# Nanobody variants against a STAS/SEC14 domain-containing protein

The target is a STAS/SEC14 domain-containing protein from Nonlabens.

Target sequence: MKELRYYDLGYSEVFIFENYLINQIKEGEIVTVDHAQVLKAMINKHFSNRKMIYIGNRVHSYSVNPLVYLKVAEIDNLLGIGIVANSEIKQSTANYEKQFSAKPFKIFSNMNEAIVWATEQISLWT

Starting nanobody, numbered sequentially along the chain: QWQLVESGGGLVQAGGSLRLSCTASGFTVSNHLTGWYRQTAGNEREWVAFISRRGFIKYADSVKGRFTISRDNAKNTVYLQMNSLKPEDTAVYYCATTVGRRESTNSWGQGTPVTVSS

All structures and outcomes here are computed rather than measured, with each effect judged by how a predicted interface scores.

## Trial 1: serine 52 to asparagine, glutamate 103 to aspartate

Binder Ser52, in CDR2, hydrogen-bonds to target Glu13 and touches Phe15, while Glu103, in CDR3, forms a salt bridge with target Lys45. Swapping them for asparagine and aspartate is predicted to weaken binding. No reliable pose emerges, and neither swap can be singled out.

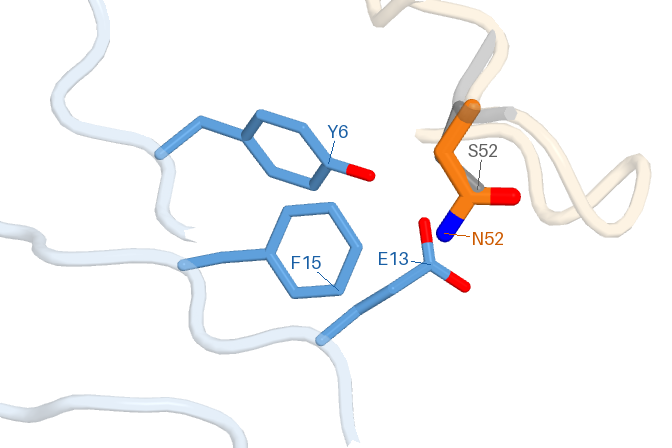
Serine 52 to asparagine, overlaid on the earlier pose, with the old side chain gray, the new one orange and target Tyr6, Glu13 and Phe15 blue. Dashes in these pictures mark polar contacts in a single prediction; some don't hold up in repeat predictions, and the text doesn't count them.

## Trial 2: phenylalanine 50 to tyrosine

This swap adds a hydroxyl to CDR2's Phe50, which rests against target Leu4, Phe15 and Phe17. The variant is inferior by the score. Its placement is uncertain, but burying a polar group in this hydrophobic patch may be costly.

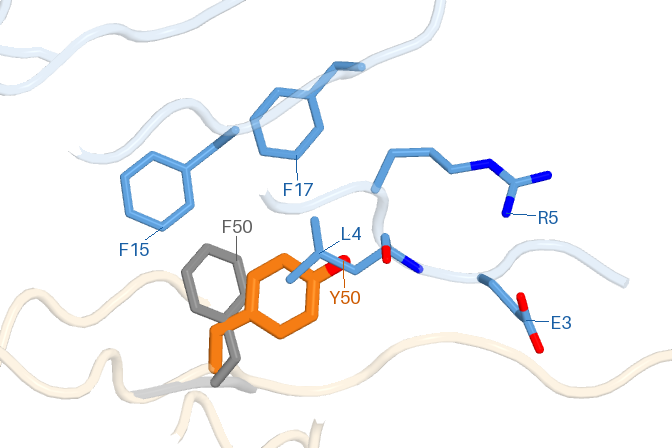
Phenylalanine 50 to tyrosine, overlaid on the earlier pose beside target Leu4, Phe15 and Phe17.

## Trial 3: phenylalanine 50 to asparagine, lysine 58 to glycine

Both CDR2 residues touch target Phe17, and Phe50 also meets target Leu4 and Phe15. Shrinking the two is predicted to weaken binding. The complex cannot be modelled with confidence, though lost nonpolar surface is a plausible cause.

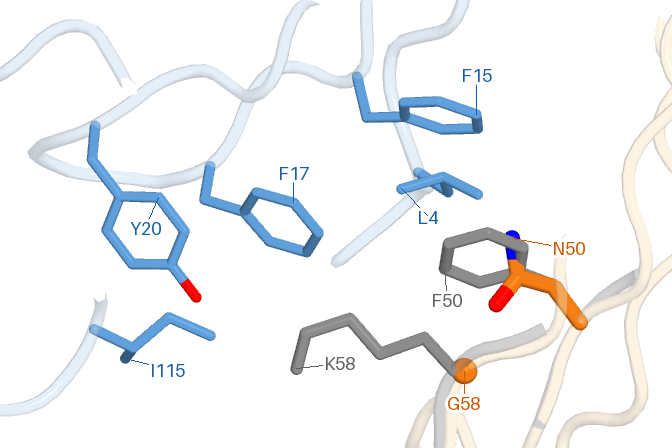
Phenylalanine 50 to asparagine and lysine 58 to glycine, overlaid on the earlier pose near target Leu4, Phe15 and Phe17.

## Trial 4: phenylalanine 50 to leucine, serine 52 to aspartate

Leucine replaces the binder's ring on the hydrophobic patch, and aspartate replaces the serine bonded to target Glu13. By the score, the pair is inferior. There is no dependable pose, but leucine may underfill the patch, or aspartate may repel the glutamate.

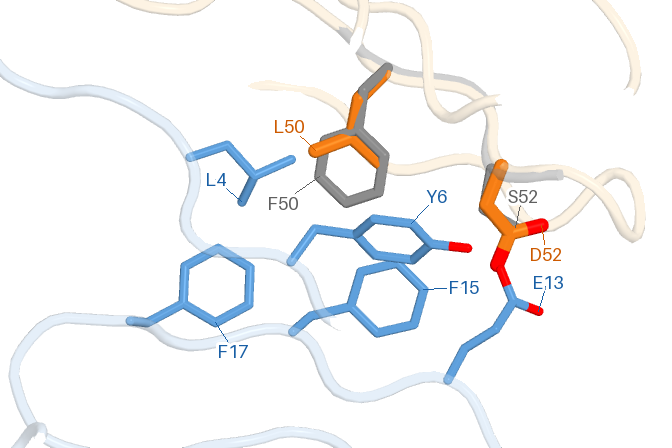
Phenylalanine 50 to leucine and serine 52 to aspartate, overlaid on the earlier pose near target Glu13, Phe15 and Phe17.

## Trial 5: arginine 102 to isoleucine, serine 104 to tryptophan

In CDR3, Arg102 grazes target Tyr7, while Ser104 touches target Arg5 and hydrogen-bonds to the backbone of Leu4 and Tyr6. The two hydrophobic replacements are predicted to weaken binding. The new contacts are uncertain; tryptophan may be too bulky so near the target's backbone.

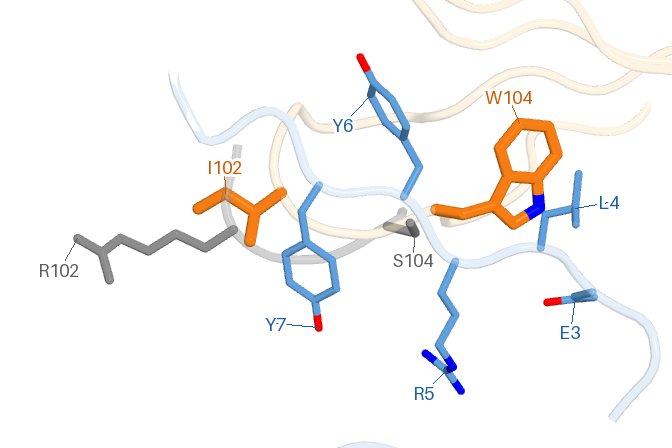
Serine 104 to tryptophan and arginine 102 to isoleucine, with target Glu3 through Tyr7.

## Trial 6: arginine 54 to lysine

CDR2's Arg54 lies against target Glu13, and lysine preserves its positive charge. The swap proves inferior by the score. Without a trustworthy pose the cause is unclear, but charge alone does not seem to satisfy this site.

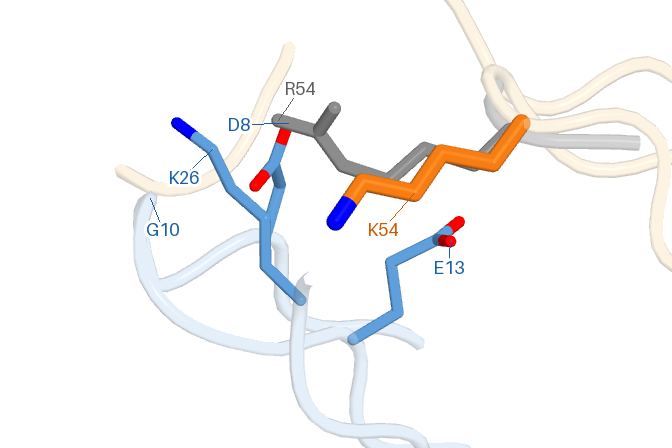
Arginine 54 to lysine, overlaid on the earlier pose beside target Glu13 and Lys26.

## Trial 7: serine 104 to phenylalanine

An aromatic ring replaces the binder hydroxyl that bonds to the backbone of target Leu4 and Tyr6. This is predicted to weaken binding. No convincing pose results, but the single swap supports the idea that position 104 has little room.

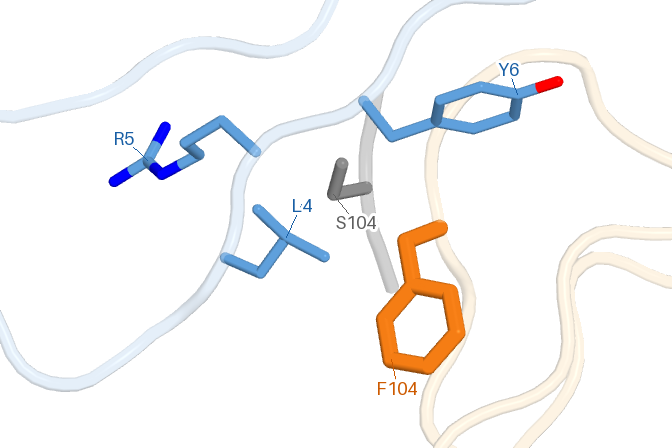
Serine 104 to phenylalanine, with target Leu4, Arg5 and Tyr6.

## Trial 8: phenylalanine 50 to tryptophan, arginine 54 to lysine

The binder's ring on target Leu4, Phe15 and Phe17 grows, and lysine replaces the arginine beside target Glu13. The combination is inferior by the score, and its pose is unresolved. Lysine is already unfavorable alone, so tryptophan's own effect is unknown.

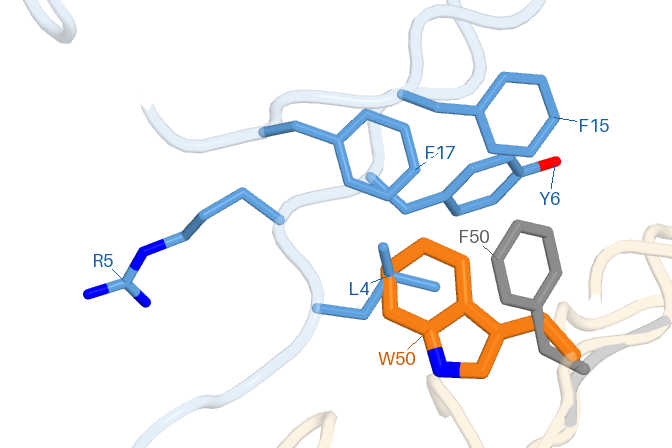
Phenylalanine 50 to tryptophan, overlaid on the earlier pose beside target Leu4, Phe15 and Phe17.

## Trial 9: arginine 54 to leucine

Binder Arg54, against target Glu13, becomes shorter and uncharged. The swap is predicted to strengthen binding greatly, and this variant replaces the start as the best design so far.

Leu54 nestles against target Ser12, Glu13 and Lys26, and its backbone hydrogen-bonds to Glu13 and Gln24. Binder Arg53 gains hydrogen bonds with target Gly10 and Glu13, and binder Phe56 reaches target Asn57, although binder Phe50 loses target Phe17. Leucine probably suits the nonpolar stems of the surrounding side chains and avoids repelling target Lys26, letting the loop settle.

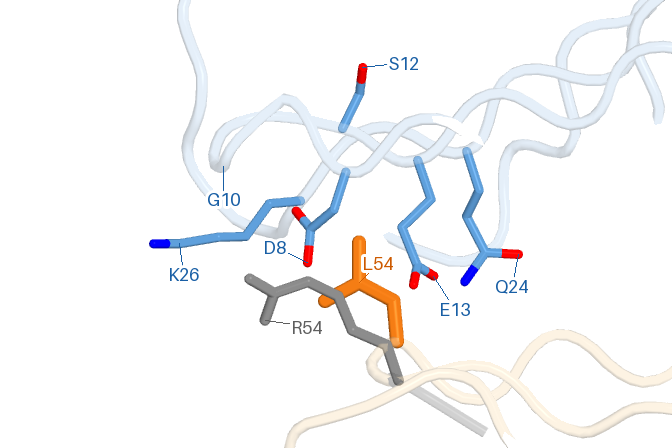
Arginine 54 to leucine, with target Ser12, Glu13, Gln24 and Lys26.

## Trial 10: phenylalanine 50 to glutamate, arginine 53 to lysine

Binder Phe50 now touches target Leu4 and Phe15, while Arg53 forms a salt bridge with target Asp8 alongside its new hydrogen bonds. Replacing both gives a design far inferior by the score. It has no reliable pose; a charge in the hydrophobic patch is a likely cost, and lysine may not reproduce arginine's bonds.

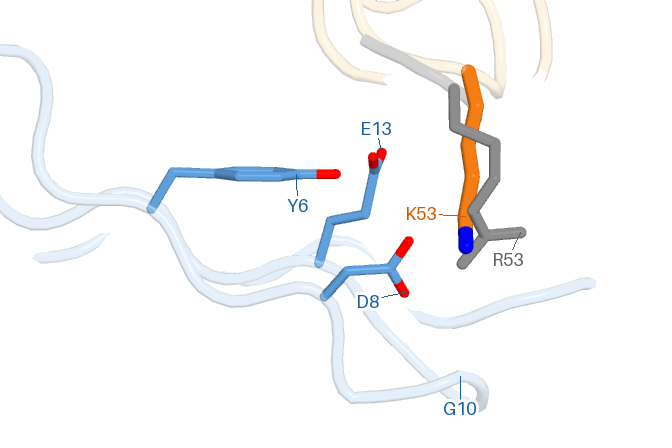
Arginine 53 to lysine, overlaid on the earlier pose near target Asp8, Gly10 and Glu13.

## Trial 11: serine 104 to alanine, asparagine 106 to phenylalanine

In CDR3, Ser104 hydrogen-bonds to the backbone of target Tyr6, and Asn106 only brushes target Glu3. Together the swaps are predicted to strengthen binding, and both are carried forward.

Ala104 pairs backbone to backbone with target Tyr6, binder Arg102 does likewise with target Asp8, and Phe106 meets target Leu4. Binder Leu54 loses contact with target Ser12. Strand-like pairing and added hydrophobic contact could each explain the gain.

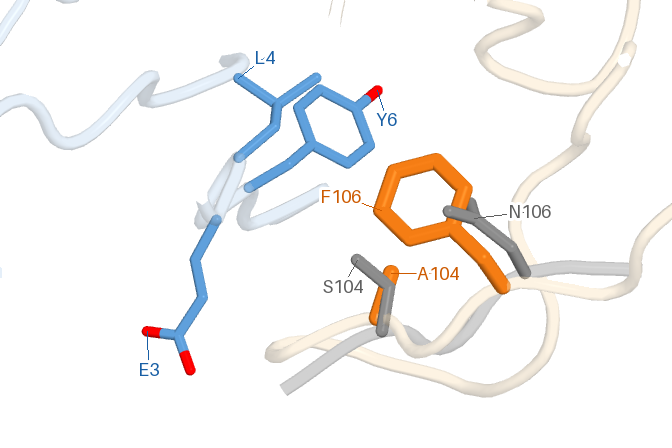
Serine 104 to alanine and asparagine 106 to phenylalanine, with target Glu3, Leu4 and Tyr6.

## Trial 12: threonine 98 to serine, arginine 102 to glycine

Two CDR3 residues shrink: Thr98, which touches target Tyr6, and Arg102, which touches target Leu9 and shares a backbone bond with Asp8. Superior by the score, this variant becomes the best design so far.

Ser98 keeps its contact and Gly102 keeps the backbone bond. Binder Arg101 gains packing and a salt bridge with target Asp8, and Ala104 now leans on target Tyr6. Smaller side chains may let the loop fit more closely, though the credit cannot be divided.

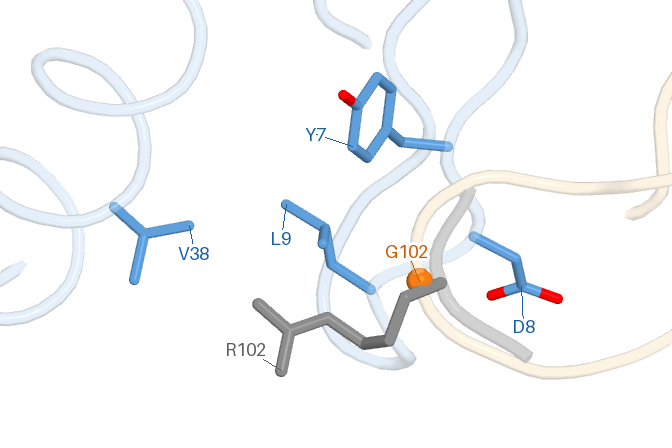
Arginine 102 to glycine, with target Tyr7, Asp8, Leu9 and Val38.

## Trial 13: phenylalanine 106 to leucine

By this point binder Phe106 only skims target Leu4 and Tyr6. Leucine in its place is predicted to weaken binding. It makes no consistent target contact, although binder Lys64 gains a hydrogen bond to target Asn112. The ring's longer reach may matter, but such light contacts explain little.

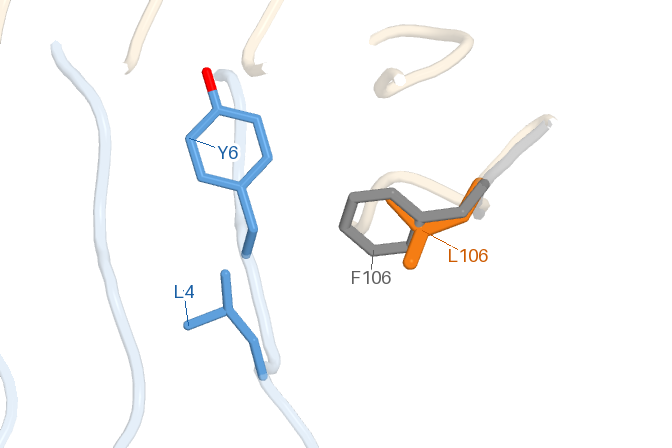
Phenylalanine 106 to leucine, with target Leu4 and Tyr6.

## Trial 14: leucine 33 to phenylalanine, phenylalanine 56 to valine

CDR1's Leu33 sits on target Leu4, Tyr6 and Phe15, while CDR2's Phe56 spans target Phe15, Ile22, Asn57 and Met111. The double swap is predicted to weaken binding sharply.

Phe33 keeps the same partners, but Val56 reaches only target Phe15 and Gln24. That lost coverage is a likely cause, though crowding by the new ring cannot be excluded.

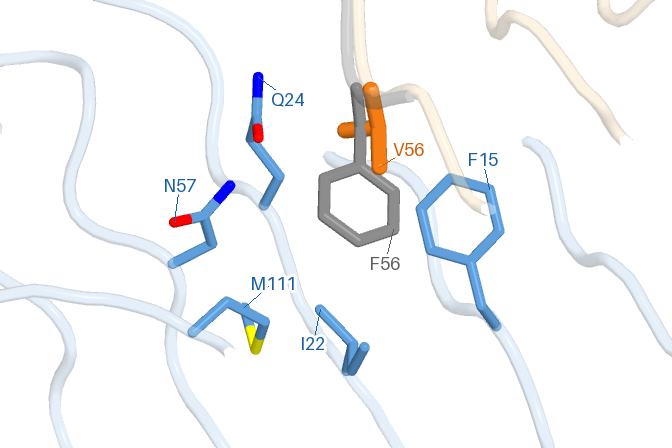
Phenylalanine 56 to valine, with target Phe15, Ile22, Gln24, Asn57 and Met111.

## Trial 15: lysine 58 to arginine, alanine 104 to valine

Binder Lys58 lies across target Phe17 and Ile22, and Ala104 touches and bonds to target Tyr6. With both enlarged, the design is inferior by the score.

Arg58 trades its packing for a hydrogen bond to target Asn112, Val104 retains alanine's contacts, and binder Trp47 loses a backbone bond with target Lys2. Lysine may be useful for its hydrocarbon stem, although valine's bulk could also contribute.

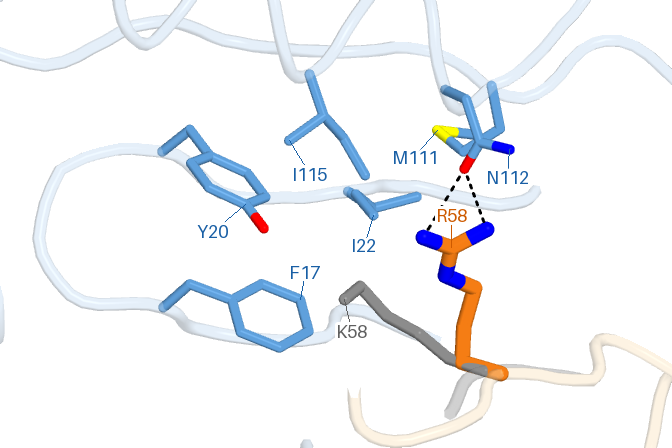
Lysine 58 to arginine, with target Phe17, Ile22 and Asn112.

## Trial 16: phenylalanine 56 to tyrosine, glutamate 103 to aspartate

Binder Phe56 covers target Phe15, Ile22, Asn57 and Met111, while Glu103 touches and hydrogen-bonds to target Tyr7 and pairs with Lys45. These conservative swaps are predicted to weaken binding.

Tyr56 loses target Asn57 and Met111. Asp103 adds a salt bridge with target Arg5 but gives up the hydrogen bond to Tyr7. Either loss might outweigh the extra charge pair.

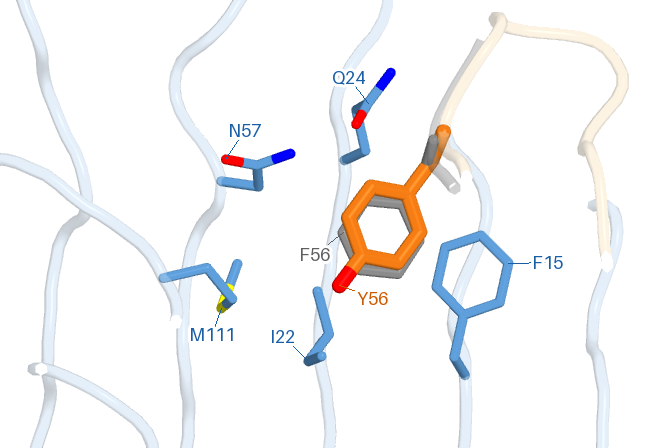
Phenylalanine 56 to tyrosine, with target Phe15, Ile22, Asn57 and Met111.

## Trial 17: arginine 101 to histidine

Histidine replaces binder Arg101, which lies against target Asp8 in a salt bridge. Predicted binding is essentially unchanged, and the best design so far keeps arginine. His101 hardly reaches the aspartate, suggesting that this bridge adds little, perhaps because binder Arg53 already pairs with the same residue.

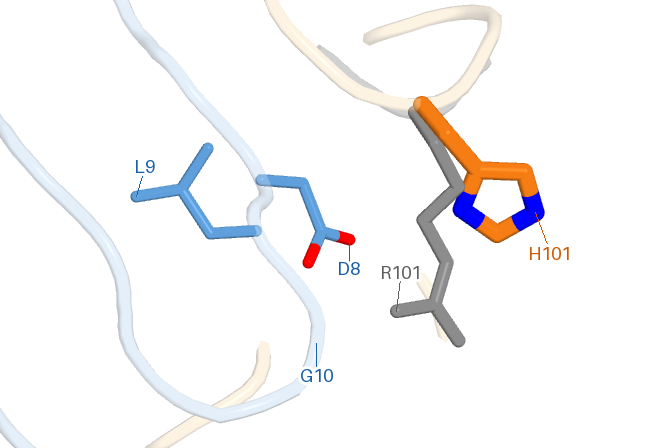
Arginine 101 to histidine, with target Asp8, Leu9 and Gly10.

## Trial 18: phenylalanine 50 to arginine, leucine 54 to isoleucine

Binder Phe50 once more contacts target Leu4, Phe15 and Phe17. Leu54 touches target Glu13 and Lys26 and bonds through its backbone to Glu13 and Gln24. The variant with both swaps is far inferior by the score.

Arg50 loses target Phe17. Ile54 packs instead against target Gln24, Val59 and His60, keeping only the Glu13 hydrogen bond. Binder Glu46 and Trp47 lose their links to target Lys2. A charge in the hydrophobic patch may unsettle the interface, and isoleucine's different branching could add to the cost.

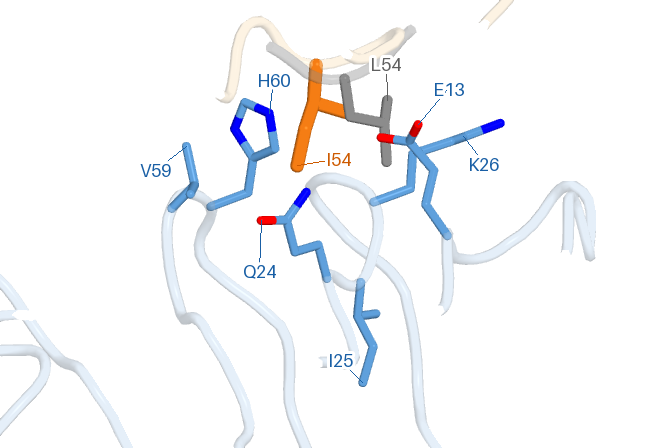
Leucine 54 to isoleucine, with target Glu13, Gln24, Lys26, Val59 and His60.

## The final design

The overall best comes from trial 12 and is far superior to the start by the score, with a confidently predicted interface. It carries arginine 54 to leucine, threonine 98 to serine, arginine 102 to glycine, serine 104 to alanine and asparagine 106 to phenylalanine.

Final sequence: QWQLVESGGGLVQAGGSLRLSCTASGFTVSNHLTGWYRQTAGNEREWVAFISRLGFIKYADSVKGRFTISRDNAKNTVYLQMNSLKPEDTAVYYCATSVGRGEATFSWGQGTPVTVSS

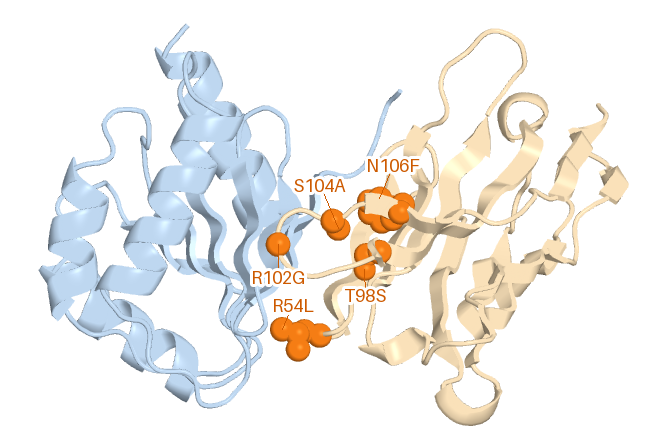
The whole final complex, with the target pale blue, the binder pale orange and side chains that differ from the start as orange spheres.

## What this target wants from a binder

The predictions favor nonpolar cover over target Leu4, Tyr6, Phe15, Phe17 and Ile22, supplied by binder Leu33, Trp47, Phe50, Phe56 and the stem of Lys58. Phenylalanine is preferred at 50, where even tyrosine is unfavorable, and apparently at 56, although that evidence comes from paired swaps.

In CDR2, leucine at 54 gives the clearest predicted gain from a single swap, while Ser52 and Arg53 provide polar partners for target Glu13 and Asp8. In CDR3, the favored combination has small residues at 98, 102 and 104, with the backbone paired to target Tyr6 and Asp8. It also has phenylalanine at 106 and a glutamate at 103 that reaches target Tyr7 and Lys45. Binder position 101 accepts arginine or histidine.

The predictions argue against polar or charged groups at binder position 50, positive charge at 54, aromatic bulk at 104 and, more tentatively, swaps that give up packing at 56 or 58.